Designing an antibody Fv against very short patch repair endonuclease

A surface that mixes arginines with exposed hydrophobic side chains poses a double problem: a binder has to cover the nonpolar patches while giving the nearby charges either partners or access to water. The site here, on the bacterial very short patch repair endonuclease, was such a surface, and the binder was an antibody Fv. All structures and binding effects below were model predictions, and experiments might show otherwise.

Target sequence: MNRKRPLVTDPVRSALMKRVRRANTAPEQEVAEILRALGIRMRRNVKGLPGTPDFANKSRKIAIFVHGCFWHGHRGCRYATFPKRNAEFWADKIAANRARDSRKAAALRREGFRVVAVWSCAPRRVAAAVRRLA

Starting design: VH: QVQLQQPGAELVKPGASVKLSCKASGYIITKYPLHWVKQRPGRGLEWIGRIPAGISFAAYNEKFKSKATLTVDKPSSTAYMALSSLTSADSAVYYCARMATFFDDDDDYWGQGTTLTVSS VL: QAVVTQESALTTSPGETVTLTCRSSTGDITDADFENWVQEKPDHLFTGLIGGDIDRLPGVPARFSGSLIGDKAALTITGGQTEDEAIYFCALDDDFLVVFGGGTKLTVL

The two are predicted to dock like this:
């Protein structure tokens, strides 16, 4: 018999959620600015593709996801450190998000896309990734 | 006000090299690449290449890879195109341009062009 | 490298609608592609019209519109004016590089 543990609301969780929102305010815009500076044309928020990548070039078959470190569980990242309270909830949430990330990438790859993922804590790494693809 | 300032004319001898300049003002040069375009009468426009100011990632039309070298001096906000081993086929008007993209405020800015004459 | 083909010349009259086209040798131009349209007037005066999608650039008169027609990119001038007499270039992305067409000389009589 599986038992769901109730969530506990406390000031630490509220502060954590504030930090997560603040960390994610500009990473997609920074990636967009880097792509523009390189002269690499991509469409944004491409709803017609599996997983709705944050950036895509359909003719070159390149898709880019910008993963929030908290929501996608960036291992070893300061923005993905959670309090031990409600640890089972957070572990389940991260596992579900990672599974979804894998399904999105697999669906795109079946359509012939090369899939790039960058962490929101290090958006500048997109430059090296697209240089290898250009 | 975005401006791309180019010298009006250059006169050089065959076999020499030249370095054409494009001074950018009114925007942060590292946020946009600059394009270089050749125009000869009756031949339309030929794209030579583009260069980002903040990252070493110049891209070239294959026809110009052995002819043109693009650089940027960030402190002076000036882009340069070096043309080597000049012949009369290199006589043209050369433009620098910031071409509109799908991102952000899309707009075009063109320099007025430098007329290069290669003559003995 | 792609060859980008435009009509060499077109003639229109004030008030008429004219459509300029742009074709790639490597295949159809679709919504997966990026195209620019640029107007050149006498004394090397270049004005961007369409910037990588079908939308007009800032300050471009509403009579100019970009579209995809069949397998081509198109620039339509609805109700053309005498000042629209110019050379019009399209530019396409090919493998992250840019290729200009040969330009269309539009005469307005």
């Amino acid at each position: 018999m599986n038992r769901k543990r109730p969530l506990v609301t406390d000031p630490v969780r509220s502060a954590l959620m504030k930090r997560v929102r603040r960390a994610n305010t500009a990473p997609e815009q920074e990636v967009a600015e880097i792509l523009r500076a390189l002269g690499i044309r991509m469409r944004r928020n491409v709803k017609g593709l599996p997983g709705t990548p944050d950036f895509a070039n359909k003719s070159r078959k390149i898709a880019i996801f910008v993963h929030g470190c908290f929501w996608h569980g960036h291992r070893g990242c300061r923005y993905a450190t959670f309090p031990k309270r409600n640890a089972e909830f957070w572990a389940d949430k991260i596992a579900a998000n990672r599974a979804r990330d894998s399904r999105k990438a697999a669906a795109l790859r079946r359509e012939g896309f090369r899939v790039v993922a960058v962490w929101s804590c290090a958006p500048r790494r997109v430059a090296a990734a697209v240089r290898r693809l250009a | 006000q975005v401006q791309l300032q180019q010298p009006g004319a250059e006169l050089v001898k065959p076999g020499a090299s030249v370095k054409l300049s494009c001074k950018a003002s009114g925007y942060i040069i590292t946020k946009y690449p600059l394009h270089w375009v050749k125009q000869r009468p009756g031949r339309g426009l030929e794209w030579i290449g583009r260069i980002p100011a903040g990252i070493s990632f110049a891209a070239y039309n294959e026809k110009f890879k052995s002819k043109a070298t693009l650089t940027v001096d960030k402190p002076s906000s000036t882009a340069y195109m070096a043309l080597s081993s000049l012949t009369s086929a290199d006589s043209a008007v050369y433009y620098c341009a910031r071409m509109a993209t799908f991102f952000d405020d899309d707009d075009d800015y063109w320099g007025q062009g430098t007329t290069l004459t290669v003559s003995s | 490298q792609a060859v980008v083909t435009q009509e060499s010349a077109l003639t229109t009259s004030p008030g008429e609608t004219v459509t300029l086209t742009c074709r790639s040798s490597t295949g159809d131009i679709t919504d997966a592609d990026f195209e620019n349209w640029v107007q050149e007037k006498p004394d090397h005066l270049f004005t961007g019209l369409i910037g990588g999608d079908i939308d007009r650039l800032p300050g471009v008169p509403a009579r100019f519109s970009g579209s995809l027609i069949g397998d081509k990119a198109a620039l339509t001038i609805t109700g053309g004016q005498t000042e629209d007499e110019a050379i019009y270039f399209c530019a396409l992305d090919d493998d992250f590089l840019v290729v200009f067409g040969g330009g269309t000389k539009l005469t307005v009589l």

Antibody residues are labelled heavy or light and numbered sequentially along each chain. Residues with neither label belong to the target.

The first trial changed heavy Phe57 to Glu, which was computed to be unfavorable. The CDR-H2 ring had rested against Leu38, Ile40, Arg131 and Ala134, whereas the glutamate made only a salt bridge to Arg131. The charge pair apparently did not repay the lost packing, and the phenylalanine stayed.

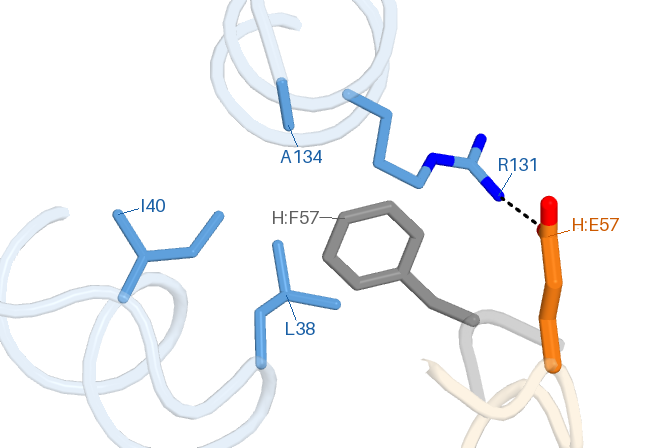
Heavy Phe57 to Glu beside Leu38, Ile40, Arg131 and Ala134, with the old side chain gray, the new one orange and target residues blue. Dashes in these pictures mark polar contacts in a single prediction; the text follows the consensus of the predictions, so the two can differ.

Trial 2, heavy Pro33 to Asp, was computed to be strongly unfavorable and was dropped. This CDR-H1 proline had lain against Ala37 in a target helix. The variant could not be placed reliably on the target, perhaps because a carboxylate is costly to bury against a small nonpolar residue.

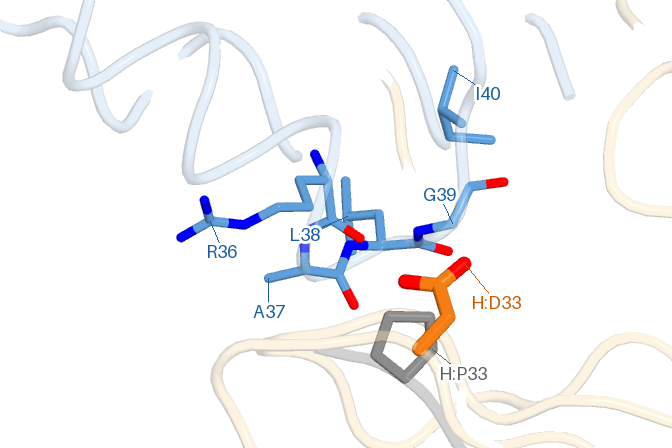
Heavy Pro33 to Asp, laid onto the earlier design's pose, with Arg36, Ala37, Leu38, Gly39 and Ile40.

In trial 3, heavy Ile55 to Leu was computed to be about neutral. Both side chains reached from CDR-H2 to Leu38, as might be expected of similarly hydrophobic isomers. The starting sequence remained the best design so far.

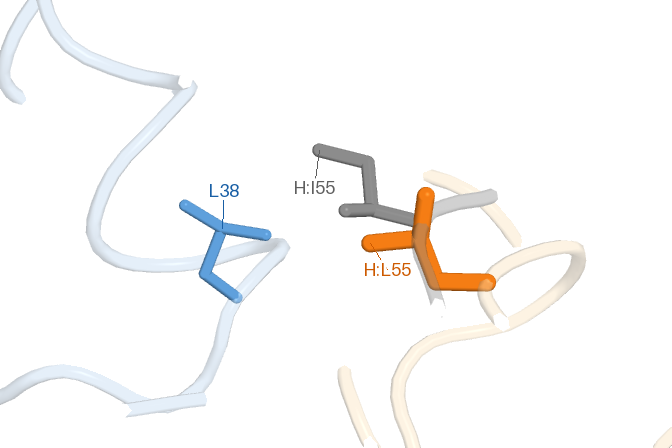
Heavy Ile55 to Leu next to Leu38, with the old binder laid onto the new pose.

Trial 4 paired heavy Ala100 to Pro with light Asp93 to Ser, a combination computed to be very unfavorable. Heavy Ala100 in CDR-H3 had only grazed Arg41, while light Asp93 in CDR-L3 had lain against that arginine and formed a salt bridge with it. No dependable complex emerged. Either the lost charge or a stiffened heavy loop could have been responsible, and neither mutation was kept.

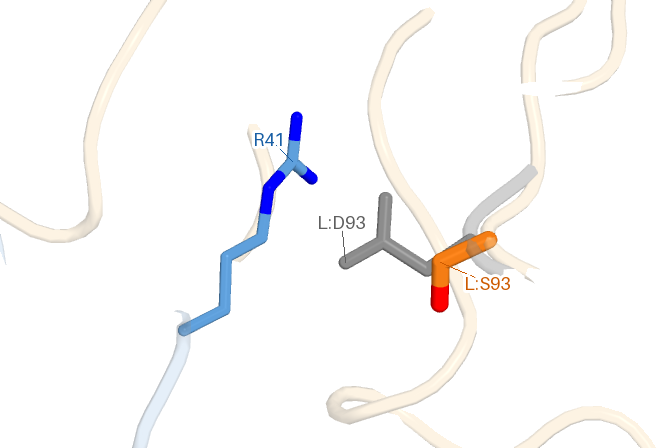
Light Asp93 to Ser near Arg41, laid onto the earlier design's pose.

Light Glu35 to Asp and light Asp93 to Pro, together in trial 5, were computed to be highly unfavorable and were discarded. Light Glu35 in CDR-L1 had made only marginal contact with Arg41, and the variant's binding geometry was uncertain. Proline removed the acid paired with Arg41 and may also have distorted CDR-L3, though its effect was not isolated.

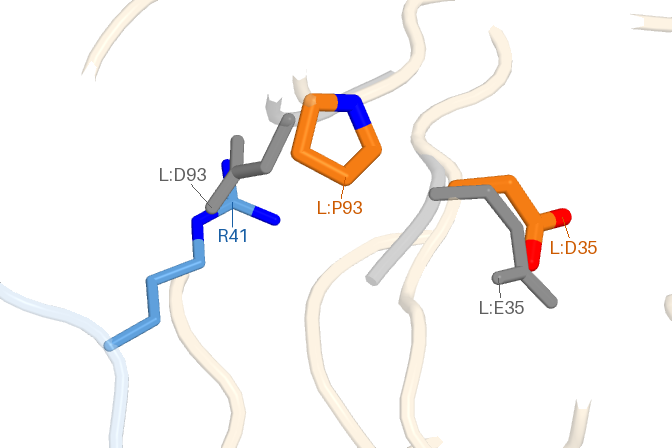
Light Asp93 to Pro and light Glu35 to Asp near Arg41, laid onto the earlier design's pose.

Trial 6 combined heavy Asp104 to Leu with light Asp93 to Val, and the result was computed to be strongly unfavorable. The aspartates had formed salt bridges with Arg36 and Arg41, respectively, which nonpolar side chains cannot do. The variant had no trustworthy pose and was set aside. Trials 4 to 6 together suggested that Arg41 needed its acidic partner, although light Asp93 was never mutated alone.

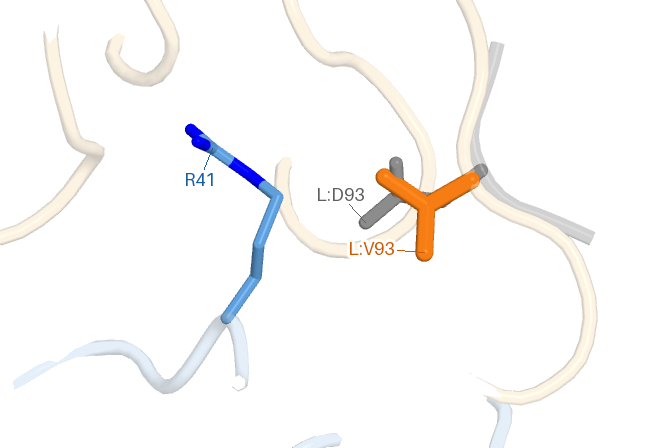
Light Asp93 to Val beside Arg41.

In trial 7, light Asp95 to Thr was computed to be favorable. The CDR-L3 aspartate had formed a salt bridge with Arg60. Threonine instead packed against Ile40 and hydrogen bonded to Asn57 and the backbone of Arg41, a mixed setting that plausibly suited its methyl and hydroxyl groups. Arg60 found a new partner in light Asp94, through a salt bridge and a backbone hydrogen bond. Heavy Phe102 also gained contact with Met42, while light Phe96 lost Ile40 and Ile62. This became the best design so far.

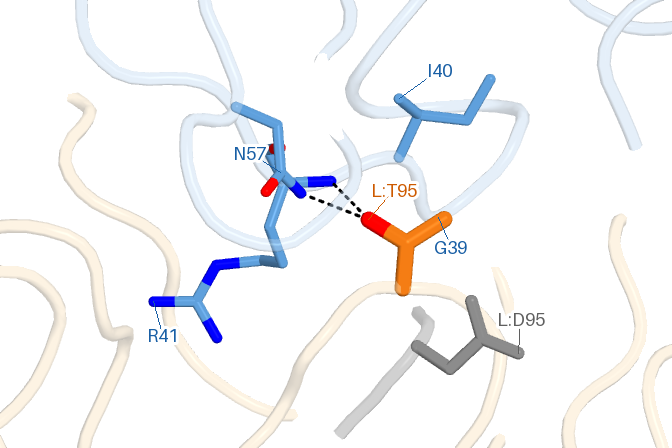
Light Asp95 to Thr among Gly39, Ile40, Arg41 and Asn57, with the old binder laid onto the new pose.

Against that design, heavy Ile55 to Gly in trial 8 was computed to be roughly neutral and was not adopted. Glycine made no lasting contact in place of the one with Leu38, and heavy Ser56 lost its backbone hydrogen bond to Arg131. Elsewhere, heavy Phe103 exchanged Arg44 for Glu33, heavy Phe102 reached Ala32, and light Phe34 reached Asn57. Those shifts may have compensated, or the side chain at heavy position 55 may simply have contributed little.

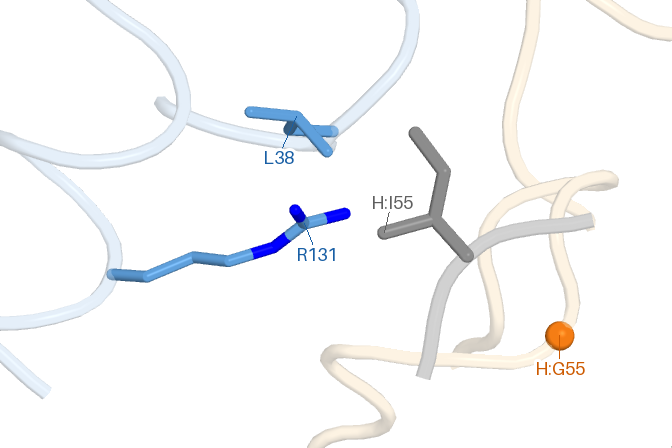
Heavy Ile55 to Gly with Leu38 and Arg131.

Trial 9 introduced heavy Phe103 to Asp and light Phe34 to Ala, which were computed to be very unfavorable. The CDR-H3 ring had covered Ala32, Arg36 and Arg44, and the CDR-L1 ring had lain along Arg41, Met42 and Arg43. Without them, no clear binding arrangement was found. Aromatic faces pack well against arginine and methionine, so lost packing was a likely cause, though it could not be assigned to either ring. Both were retained.

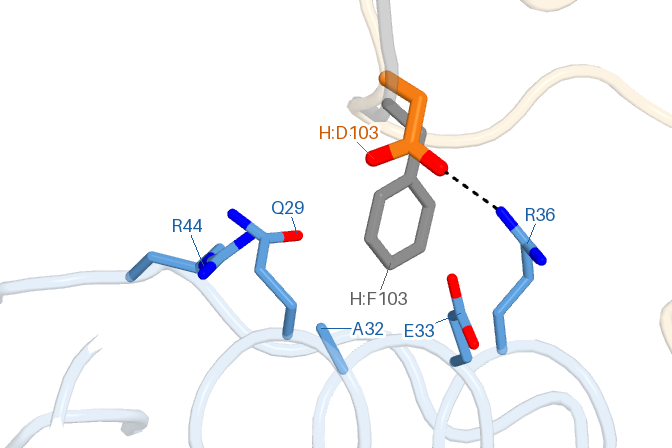
Heavy Phe103 to Asp with Gln29, Ala32, Glu33, Arg36 and Arg44.

Heavy Pro52 to Arg, in trial 10, was computed to be highly unfavorable and was rejected. The CDR-H2 proline had sat against Leu38, and the variant's contacts could not be established. A long cation was probably a poor match for a nonpolar spot on an already positive surface.

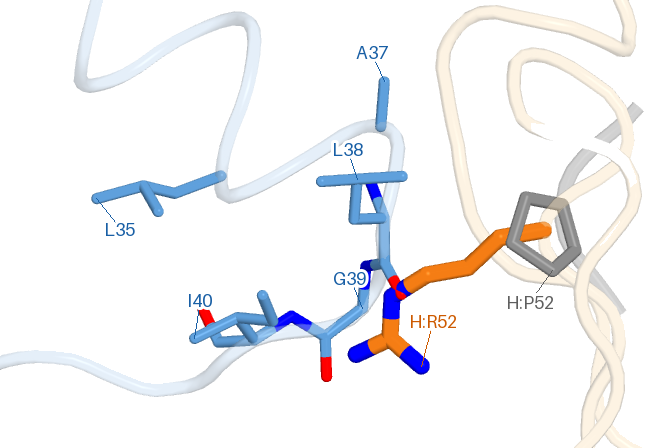
Heavy Pro52 to Arg, laid onto the earlier design's pose, with Leu35, Ala37, Leu38, Gly39 and Ile40.

Trial 11 changed heavy Ala100 to Leu and light Asp94 to Glu, and the pair was computed to be favorable. The leucine, like the alanine, only brushed Arg41, and the glutamate scarcely reached Arg60, giving up the aspartate's salt bridge and backbone hydrogen bond. The gains lay elsewhere: heavy Tyr32 hydrogen bonded to Arg36, heavy Phe57 met Val130, and heavy Phe102 met Ala32. Meanwhile light Asp31 lost a salt bridge to Lys58, and packing was lost between heavy Phe103 and Arg44 and between light Asp93 and Arg41. These contacts did not clearly explain the outcome or single out either mutation. Both joined light Thr95 in the best design so far.

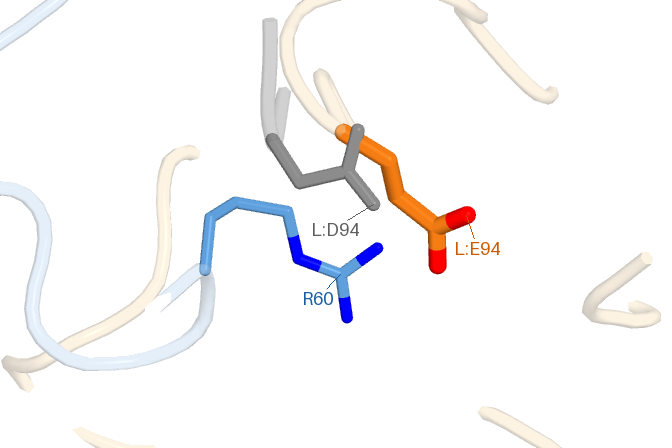
Light Asp94 to Glu beside Arg60.

In trial 12, heavy Arg50 to Pro with heavy Asp106 to Glu was computed to be strongly unfavorable. Heavy Arg50 in CDR-H2 had rested on Gly39 and hydrogen bonded to the backbones of Leu38 and Gly39, while heavy Asp106 in CDR-H3 had formed a salt bridge with Arg36. The variant's placement was unreliable. Proline cannot donate those hydrogen bonds, and the longer acid might have fitted poorly, so either could have contributed. Neither was carried forward.

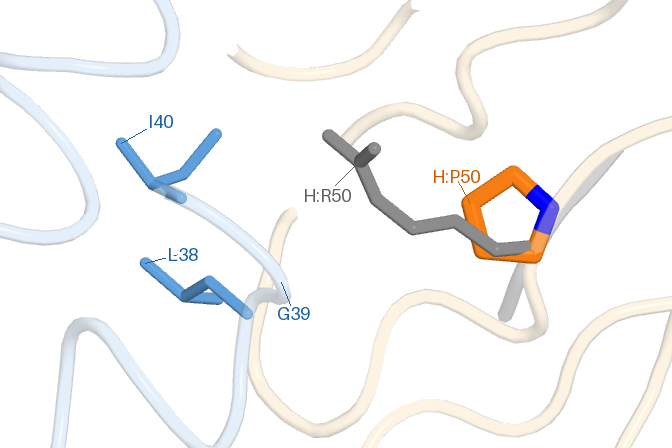
Heavy Arg50 to Pro, laid onto the earlier design's pose, with Leu38, Gly39 and Ile40.

Trial 13, heavy Thr30 to Ser plus heavy Phe102 to Tyr, was computed to be very unfavorable and was dropped. Heavy position 30 in CDR-H1 hardly touched Ala37 in either form. Heavy Phe102 in CDR-H3 had nestled among Ala32, Leu35, Arg36, Arg41, Met42, Arg44 and Phe55. Tyrosine hydrogen bonded to the Met42 backbone but packed only against Arg41, Met42 and Arg44, and light Phe96 lost contact with Leu133. The hydroxyl may have drawn the ring out of its nonpolar seat, although a role for the serine was not excluded.

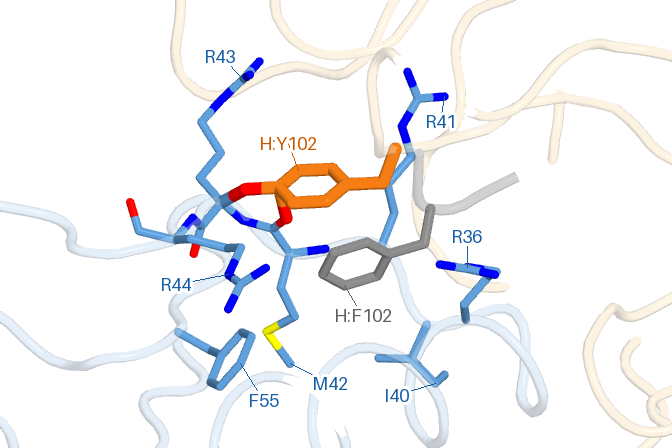
Heavy Phe102 to Tyr among Arg36, Ile40, Arg41, Met42, Arg43, Arg44 and Phe55.

Light Gly52 to Phe, in trial 14, was computed to be highly unfavorable. The CDR-L2 glycine had made a backbone hydrogen bond to Arg43. Phenylalanine lost that bond and merely skimmed Arg41 and Met42, while heavy Phe57 lost Val130. The added bulk probably prevented the loop's close approach, and the glycine was kept.

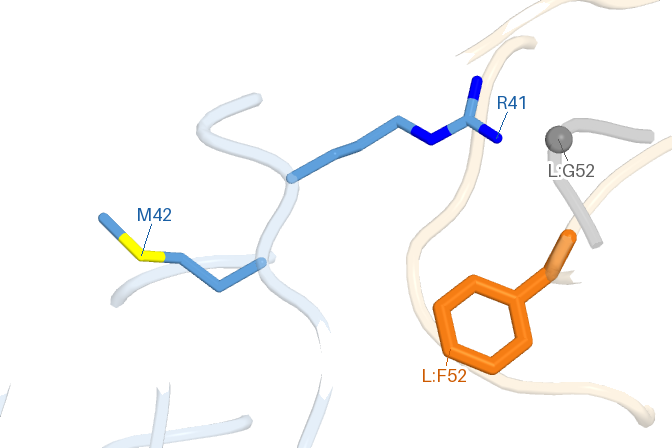
Light Gly52 to Phe near Arg41 and Met42.

The best design overall came from trial 11 and carried heavy Ala100 to Leu, light Asp94 to Glu and light Asp95 to Thr. It was computed to be far more favorable than the start, with a confidently predicted interface.

Final design: VH: QVQLQQPGAELVKPGASVKLSCKASGYIITKYPLHWVKQRPGRGLEWIGRIPAGISFAAYNEKFKSKATLTVDKPSSTAYMALSSLTSADSAVYYCARMLTFFDDDDDYWGQGTTLTVSS VL: QAVVTQESALTTSPGETVTLTCRSSTGDITDADFENWVQEKPDHLFTGLIGGDIDRLPGVPARFSGSLIGDKAALTITGGQTEDEAIYFCALDETFLVVFGGGTKLTVL

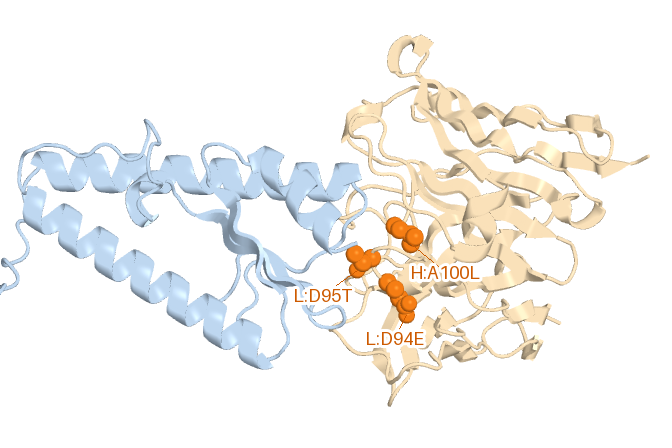
The final complex, with the target pale blue, the binder pale orange and side chains that differ from the start as orange spheres.

Overall, the predictions favored nonpolar rings over the target's hydrophobic residues and arginine stems: heavy Phe102 near Leu35, Met42 and Phe55, heavy Phe103 on Ala32 and Arg36, heavy Phe57 on Leu38, Val130 and Arg131, and light Phe34 along Arg41 to Arg43. The preferred design paired light Asp93 with Arg41, heavy Asp106 with Arg36 and light Asp53 with Arg43, while heavy Arg50 held the target backbone. Of all these, only heavy Phe57 was tested alone. The predictions also favored compact residues at heavy Pro33, heavy Pro52 and light Gly52, and a small side chain able to both pack and hydrogen bond at light position 95. Heavy position 55 was tolerant. They argued against charged replacements for those prolines, bulk at that glycine and, less certainly, a hydroxyl on heavy Phe102 or loss of the acid at light position 93. Despite the target's positive charge, a salt bridge was not always the best predicted use of a position: phenylalanine outdid an acid at heavy position 57, as threonine did at light position 95.